The binder covered a patch of an ABM domain-containing protein where loops with exposed backbone ran between helices and strands, and glutamates lay among small nonpolar side chains.

Target sequence: MNSPQNPQNKAATTATAEASIQTEIIVAGRVFVPAEDVETFIAEAQSTYPIAAANPGNVLISFCVDDAATGTVTVLEQWTSQEALDRHLATPEVTALFTKWGPHMRNEVRKFDALNERDPRA

Starting nanobody: QLQLVETGGGLVKPGGSLRLSCVVSGFSVYNYAMAWVRQAPGKELEWVSSIKPRYGLIYYEDSVKGRFTISTDNAKNTLYLQMSSLKPEDTAVYYCARIVGGPVDDLSYYGHWGQGTQVTVSS

This is the structural model for those sequences.
Amino acid sequence: MNSPQNPQNKAATTATAEASIQTEIIVAGRVFVPAEDVETFIAEAQSTYPIAAANPGNVLISFCVDDAATGTVTVLEQWTSQEALDRHLATPEVTALFTKWGPHMRNEVRKFDALNERDPRA
Amino acid sequence: QLQLVETGGGLVKPGGSLRLSCVVSGFSVYNYAMAWVRQAPGKELEWVSSIKPRYGLIYYEDSVKGRFTISTDNAKNTLYLQMSSLKPEDTAVYYCARIVGGPVDDLSYYGHWGQGTQVTVSS
Repeated sequence: MNSPQNPQNKAATTATAEASIQTEIIVAGRVFVPAEDVETFIAEAQSTYPIAAANPGNVLISFCVDDAATGTVTVLEQWTSQEALDRHLATPEVTALFTKWGPHMRNEVRKFDALNERDPRA
Repeated sequence: QLQLVETGGGLVKPGGSLRLSCVVSGFSVYNYAMAWVRQAPGKELEWVSSIKPRYGLIYYEDSVKGRFTISTDNAKNTLYLQMSSLKPEDTAVYYCARIVGGPVDDLSYYGHWGQGTQVTVSS
């Protein structure tokens, strides 16, 4: 595998690979679990933070209880590429989290392609 | 837009020191994995070092461990490579880059490169 013929060109990869690497991904939304389970869920979700930290493509990962009475958890993640997110989702830790909690949650989290990062007041 | 600009290269004798700087605009170096990569004359690109500043994660290629130090100054949005005990084998164009995926030593996952700065280590 070859970087661009020189750093200015970044050649020697397929167009698909280059596009995937350049598109940042925002993962955002809410998960709803039974209220009695929210503390257990958040602790287990946050246990994946070291996995994300070790991934060079992770910019941000945050799971926070929004409303404990309704079991509402806000999810916010930022990844430098789809490849980076795919590697994260494929880890045993994240797979186990989804396998355990997927049947017990309503998941309104979506991913978005993100472009043109800038100050929101600009 | 996104811009990475390397400076600080030059001619130095074996055993000498240089500090390379990479001034970044368009994103915060604190939030991204950043790397130094070099290309010696006639050779392929070689990863040198990487840093994930938010998490304090730092990695070095074996041949530079103990001689090179990667760091950032978040207030100046700048990445550094302090090089000491320089050898002729360190002669290369040095690039800074943002890592956008994959293992830090797999350059196929690097995006947003600077234009490079020449380091020449010669008697």

All structures and binding outcomes here came from computation, and none was measured. Residues are numbered sequentially along each chain, without an antibody numbering scheme.

The nanobody began with all three binding loops engaged. CDR1 lay against target E24, P56 and V59, CDR2 met the stretch from A53 to N58, and CDR3 reached E24, T80, S81 and E83. Each design made swaps in the baseline, the best binder up to that point.

## Design 1: G101 and V104

Swapping G101→E and V104→A in CDR3 was expected to hurt, so the starting nanobody remained the baseline. G101 had lightly touched target T80, S81, E83 and R87, while V104 grazed P56. The variant could not be placed reliably. A glutamate near target E83 may have been repelled, though the swaps were not tested apart here.

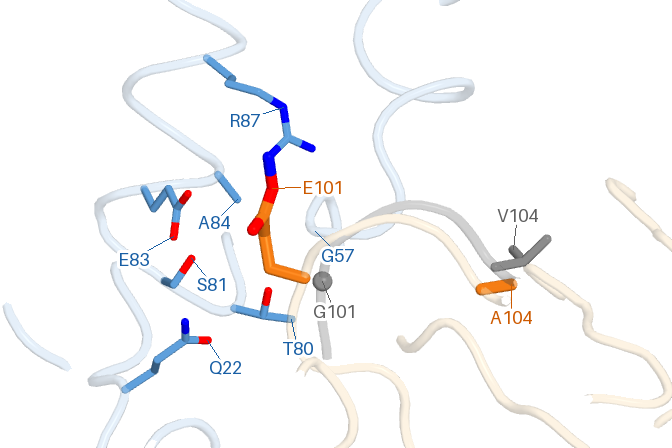
G101→E and V104→A near target T80, E83 and R87, with old side chains gray, new ones orange and target residues blue. These views use one predicted model apiece and draw its polar contacts as dashes; the discussion ignores those that don't recur across predictions.

## Design 2: K52 and Y109

With K52→V in CDR2 and Y109→L in CDR3, the nanobody was predicted to bind more weakly, and neither was kept. K52 had hydrogen-bonded to the target backbone at A53, N55 and N58, and Y109 had rested against E83. No dependable complex emerged, but valine's side chain cannot donate hydrogen bonds, making the lost lysine a plausible cause.

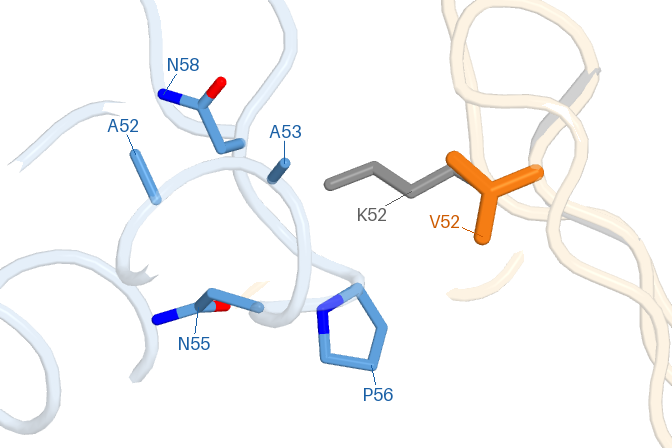
K52→V, overlaid on the earlier pose, near target A53, N55 and N58.

## Design 3: Y55 and I99

Y55→L in CDR2 and I99→V in CDR3 also weakened predicted binding and were dropped. Y55 had leaned on target A53, and I99 had brushed P56 and T80. Smaller side chains might have left gaps, although the variant's position was too uncertain to tell.

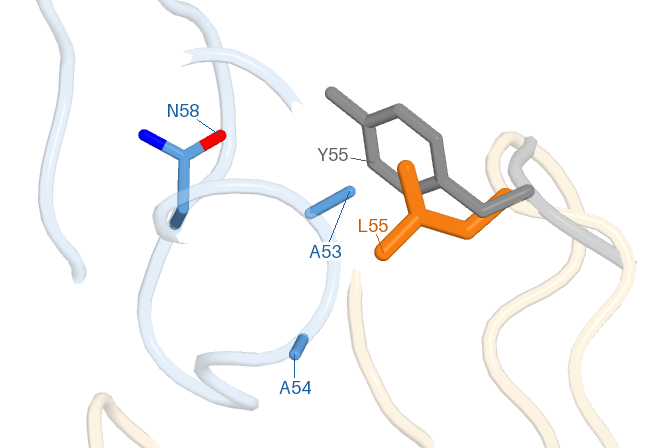
Y55→L, overlaid on the earlier pose, beside target A53, A54 and N58.

## Design 4: R54

The CDR2 swap R54→N was expected to make little difference, and the baseline stood. Arginine and asparagine both only skimmed target V59. As the binder shifted, its Y55 gained a hydrogen bond to target N58 and its Y32 lost one to Q78, perhaps an even trade.

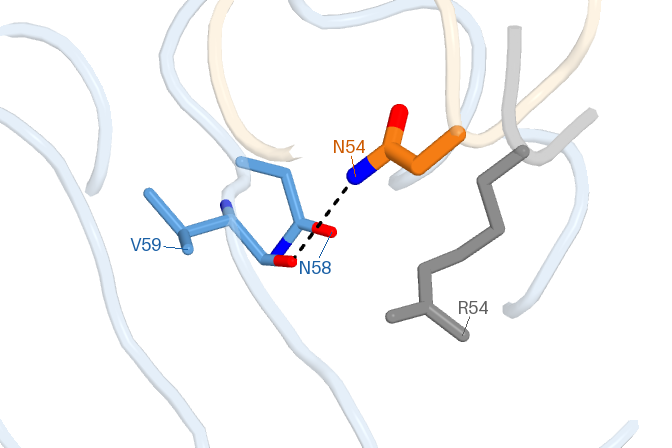
R54→N beside target N58 and V59.

## Design 5: K52, G102, L107 and Y109

Combining K52→R in CDR2 with G102→S, L107→N and Y109→S in CDR3 was expected to hurt, and the set was discarded. L107 had lacked a steady partner, but K52 had bonded to the target backbone, and both G102's backbone and Y109's side chain had engaged target E83. Arginine preserves charge while changing hydrogen-bond geometry. Without a trustworthy structure, no single swap could be blamed.

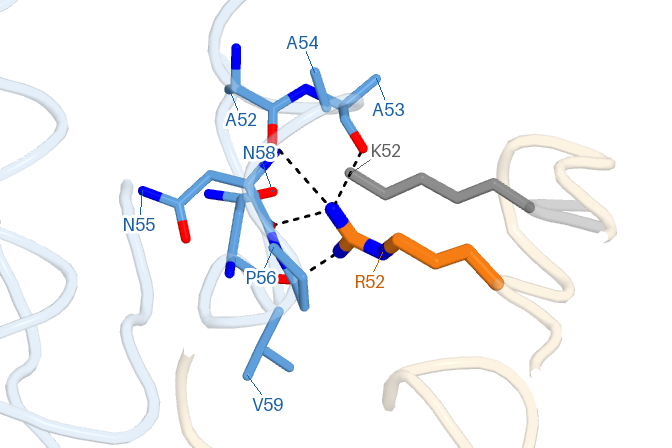
K52→R near target A53, N55, P56 and N58.

## Design 6: S28, N31, R54 and G101

Weaker binding was predicted for S28→T and N31→T in CDR1, R54→K in CDR2 and G101→D in CDR3, so none carried forward. S28 had made no lasting contact, and N31 and R54 had just reached target V59. The new arrangement was unresolved. Aspartate was the least conservative change and may have put negative charge too near target E83.

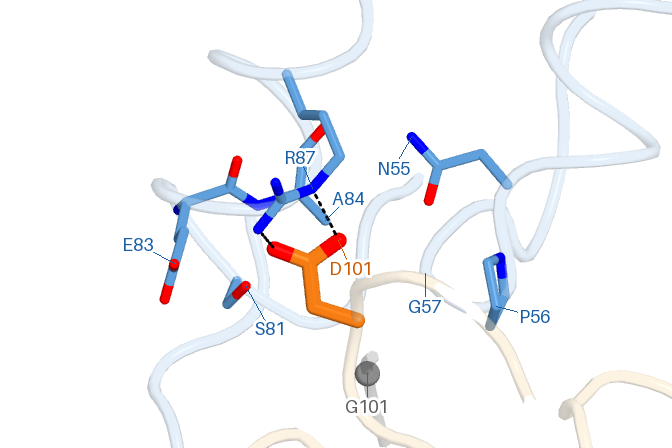
G101→D near target G57, S81, E83 and R87.

## Design 7: I58, I99, S108 and Y109

I58→T in CDR2, with I99→V, S108→T and Y109→D in CDR3, was expected to hurt and left the baseline unchanged. I58 and S108 had no consistent contacts, and those of I99 were marginal. The variant found no convincing placement, possibly because the ring resting on target E83 had become an acid that would repel it.

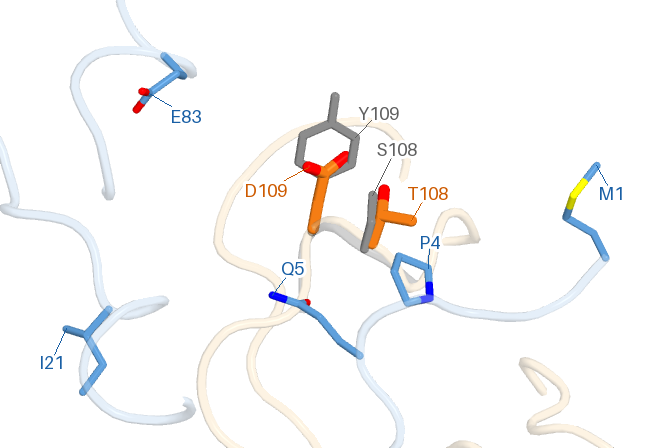
S108→T and Y109→D with target P4, I21 and E83.

## Design 8: Y32, L57, I99 and G101

A design carrying Y32→R in CDR1, L57→W in CDR2, and I99→N and G101→R in CDR3 was predicted to bind more weakly and was set aside. Y32 had hydrogen-bonded to target E24, Q78 and E117. The others had made only glancing contacts, L57 with target A53 and A54. With size and charge changing across all three loops and no reliable complex, the cause stayed open.

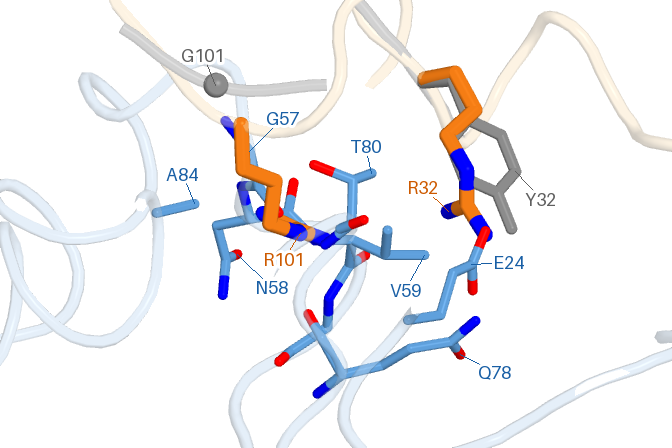
Y32→R and G101→R, overlaid on the earlier pose, near target E24, V59, Q78 and T80.

## Design 9: G101

On its own, G101→T was expected to hurt, so glycine stayed. It had sat close to target T80, S81, E83 and R87, and the threonine variant could not be positioned with confidence. Threonine is neutral, so charge could not explain this. CDR3 probably needed glycine's small size or backbone freedom here.

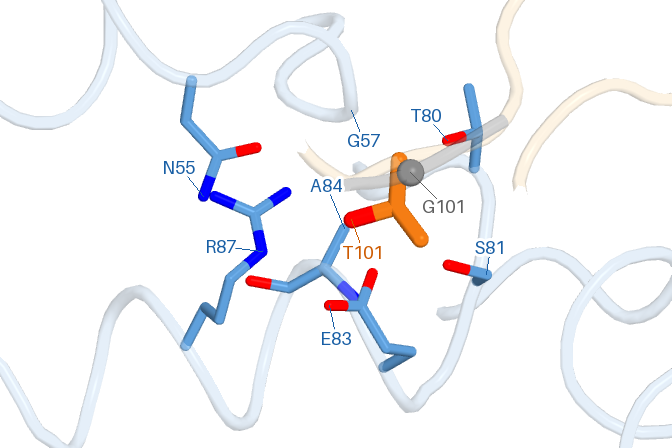
G101→T, overlaid on the earlier pose, near target T80, S81 and E83.

## Design 10: I99 and V104

Predicted binding weakened with the CDR3 swaps I99→V and V104→S, and both were dropped. Each original residue had brushed target P56. Trimming them may have removed nonpolar cover from the proline, but such faint contacts and an uncertain new structure explained little.

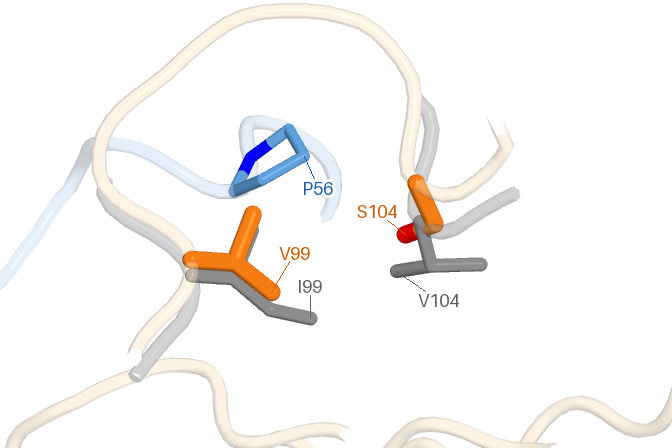
I99→V and V104→S beside target P56.

## Design 11: Y109

The single CDR3 swap Y109→N was expected to hurt and was not kept. Tyrosine had lain against target E83, whereas the asparagine variant had no well-defined fit. A glutamate offers a short hydrocarbon stem as well as a charge, and small, polar asparagine was probably less suited to covering it.

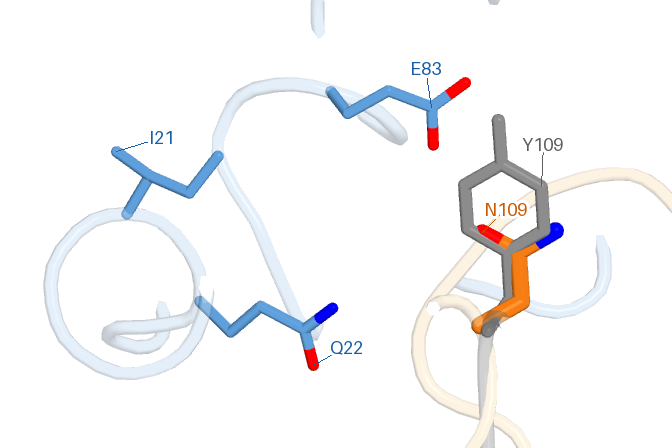
Y109→N near target I21, Q22 and E83.

## Design 12: Y32

With only Y32→R in CDR1, the nanobody was predicted to bind far more tightly and became the baseline. Tyrosine had hydrogen-bonded to target E24, Q78 and E117 while resting against E24, V59 and T80. Arginine formed salt bridges with E24 and E117 and kept the V59 contact. The binder shifted, bringing its N31 against V59 too.

A positive tip on a long stem seemed well matched to acids beside a valine. The same swap had appeared in design 8, where its companions had evidently masked the benefit.

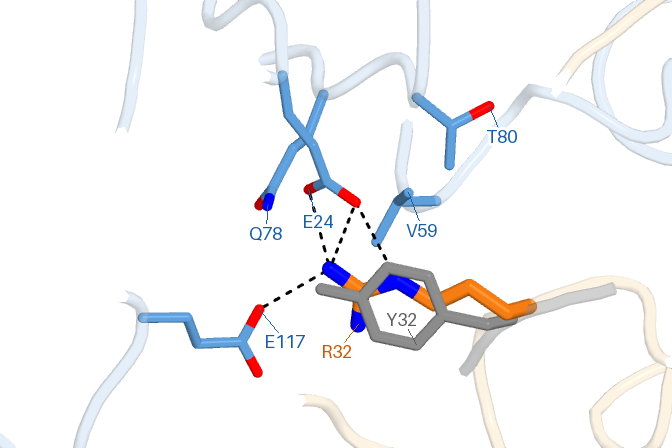
Y32→R among target E24, V59, Q78, T80 and E117.

## Design 13: R54 and P103

R54→N in CDR2 plus P103→S in CDR3 was expected to help, and both joined the baseline. Position 54 went from skimming target V59 and L60 to V59 alone, and position 103 traded a light touch on R87 for one on P56. The binder moved, and its K52 lost the hydrogen bond to target A53. These contacts did not explain the gain. Since R54→N had been neutral earlier, removing proline may have let CDR3 relax, but that swap was never isolated.

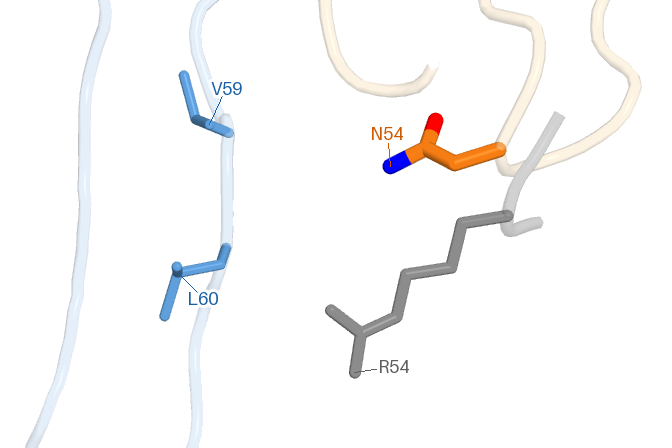
R54→N beside target V59 and L60.

## Design 14: G101

Much weaker binding was predicted for G101→E, which was rejected. Glycine had only grazed target P56, S81 and E83. Glutamate pressed against E83 and A84, bringing like charges together. In the shifted complex, binder V100 lost its packing against T80 and its backbone hydrogen bond to S81, and binder G102 lost its backbone bond to E83. Repulsion probably compounded the cost of replacing glycine suggested by design 9.

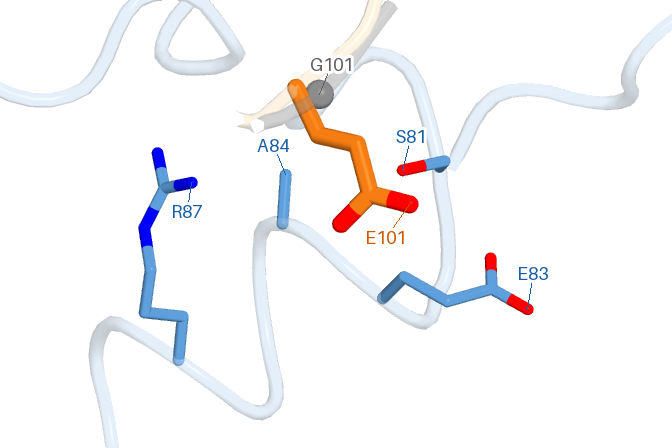
G101→E near target S81, E83, A84 and R87.

## Design 15: G26, R32, S103 and Y109

G26→A and R32→L in CDR1, with S103→E and Y109→R in CDR3, were expected to hurt badly, and the baseline held. G26 and S103 had been peripheral, while Y109 had covered target E83. No credible arrangement was found. Leucine could not replace R32's salt bridges to target E24 and E117, a likely cost, though the other swaps may have contributed.

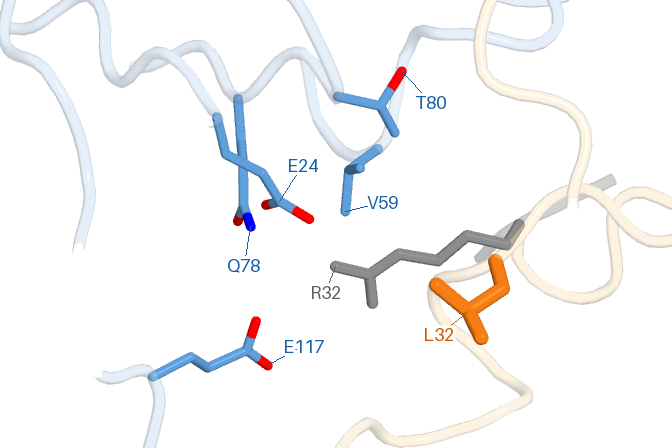
R32→L among target E24, V59 and E117.

## Design 16: L107

The L107→D variant was predicted to bind far more weakly and was discarded. In this baseline, the CDR3 leucine lay against target P7, whereas aspartate merely brushed K10. The binder shifted, its D106 came near the like-charged target E83, and its G102 and Y109 lost their hold on that residue. Replacing a nonpolar contact with a charge appeared to unsettle the wider loop.

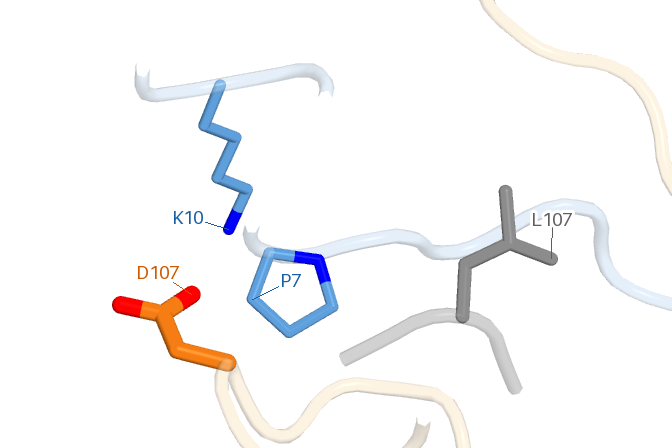
L107→D near target P7 and K10, with the old binder overlaid on the new pose.

## Design 17: K52

K52→F in CDR2 was expected to hurt greatly, so lysine remained. It had still been hydrogen-bonding to the backbone of target N58, and the variant had no reliable placement. Like valine in design 2, phenylalanine has no side-chain donor for a backbone carbonyl, which may explain the loss.

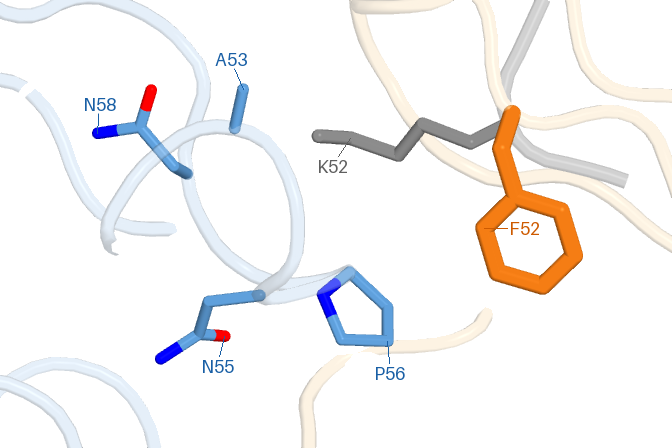
K52→F near target A53, N55, P56 and N58.

## Design 18: S28, A33, R98 and Y109

Tighter binding was predicted for S28→R and A33→S in CDR1 with R98→Q and Y109→L in CDR3, and all were kept. Position 28 still only grazed target E117. S33 preserved alanine's contact with target P56 and added a hydrogen bond to its backbone. Q98 gave up a salt bridge to target E24, retaining faint contact with E24 and T80, while L109 took over tyrosine's packing against E83.

As the binder shifted, its K52 regained the bond to target A53, and its G101 bonded backbone to backbone with target G57. The added hydrogen bonds may have outweighed the lost salt bridge, but no swap could be credited alone.

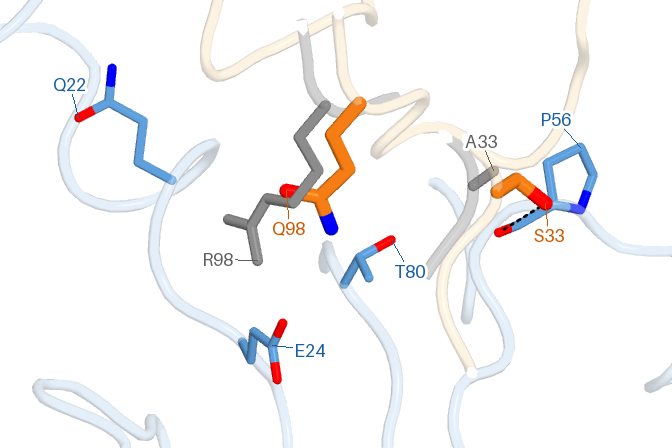
R98→Q and A33→S near target Q22, E24, P56 and T80.

## What the target favored

Design 18 was the best overall, carrying S28→R, Y32→R, A33→S, R54→N, R98→Q, P103→S and Y109→L. It was predicted to bind far more tightly than the start, with moderate confidence in the modelled interface.

Final sequence: QLQLVETGGGLVKPGGSLRLSCVVSGFRVYNRSMAWVRQAPGKELEWVSSIKPNYGLIYYEDSVKGRFTISTDNAKNTLYLQMSSLKPEDTAVYYCAQIVGGSVDDLSLYGHWGQGTQVTVSS

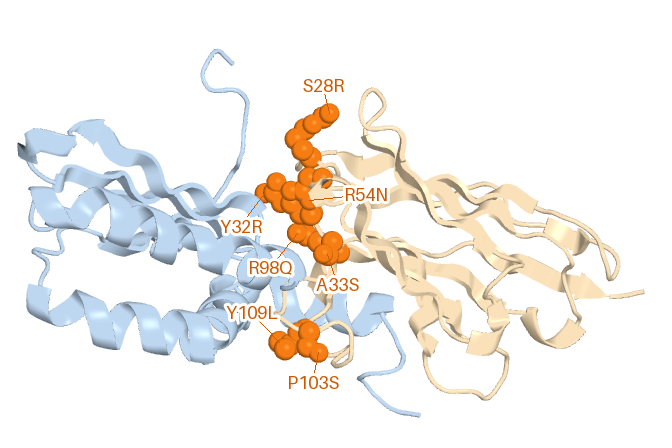
The final complex, with the target pale blue, the binder pale orange and side chains that differ from the start as orange spheres.

The predictions most clearly favored arginine at binder position 32, reaching target E24 and E117. They also favored hydrogen bonds to the target backbone from A53 to N58, supplied by binder K52 and, with less direct evidence, S33. Binder residues 100 to 102 worked mainly through their own backbone, meeting target G57, T80, S81, E83 and R87. Position 109 appeared to suit a sizeable hydrophobic side chain, tyrosine or leucine, against E83. Farther out, framework L45, Y95 and W113 gathered around target P7, and binder H112 rested on Q22.

The predictions argued against nonpolar replacements for K52, a small polar residue at 109 and aspartate in place of L107. They consistently favored glycine at 101, where even a neutral side chain was expected to hurt and an acidic one faced the target's E83.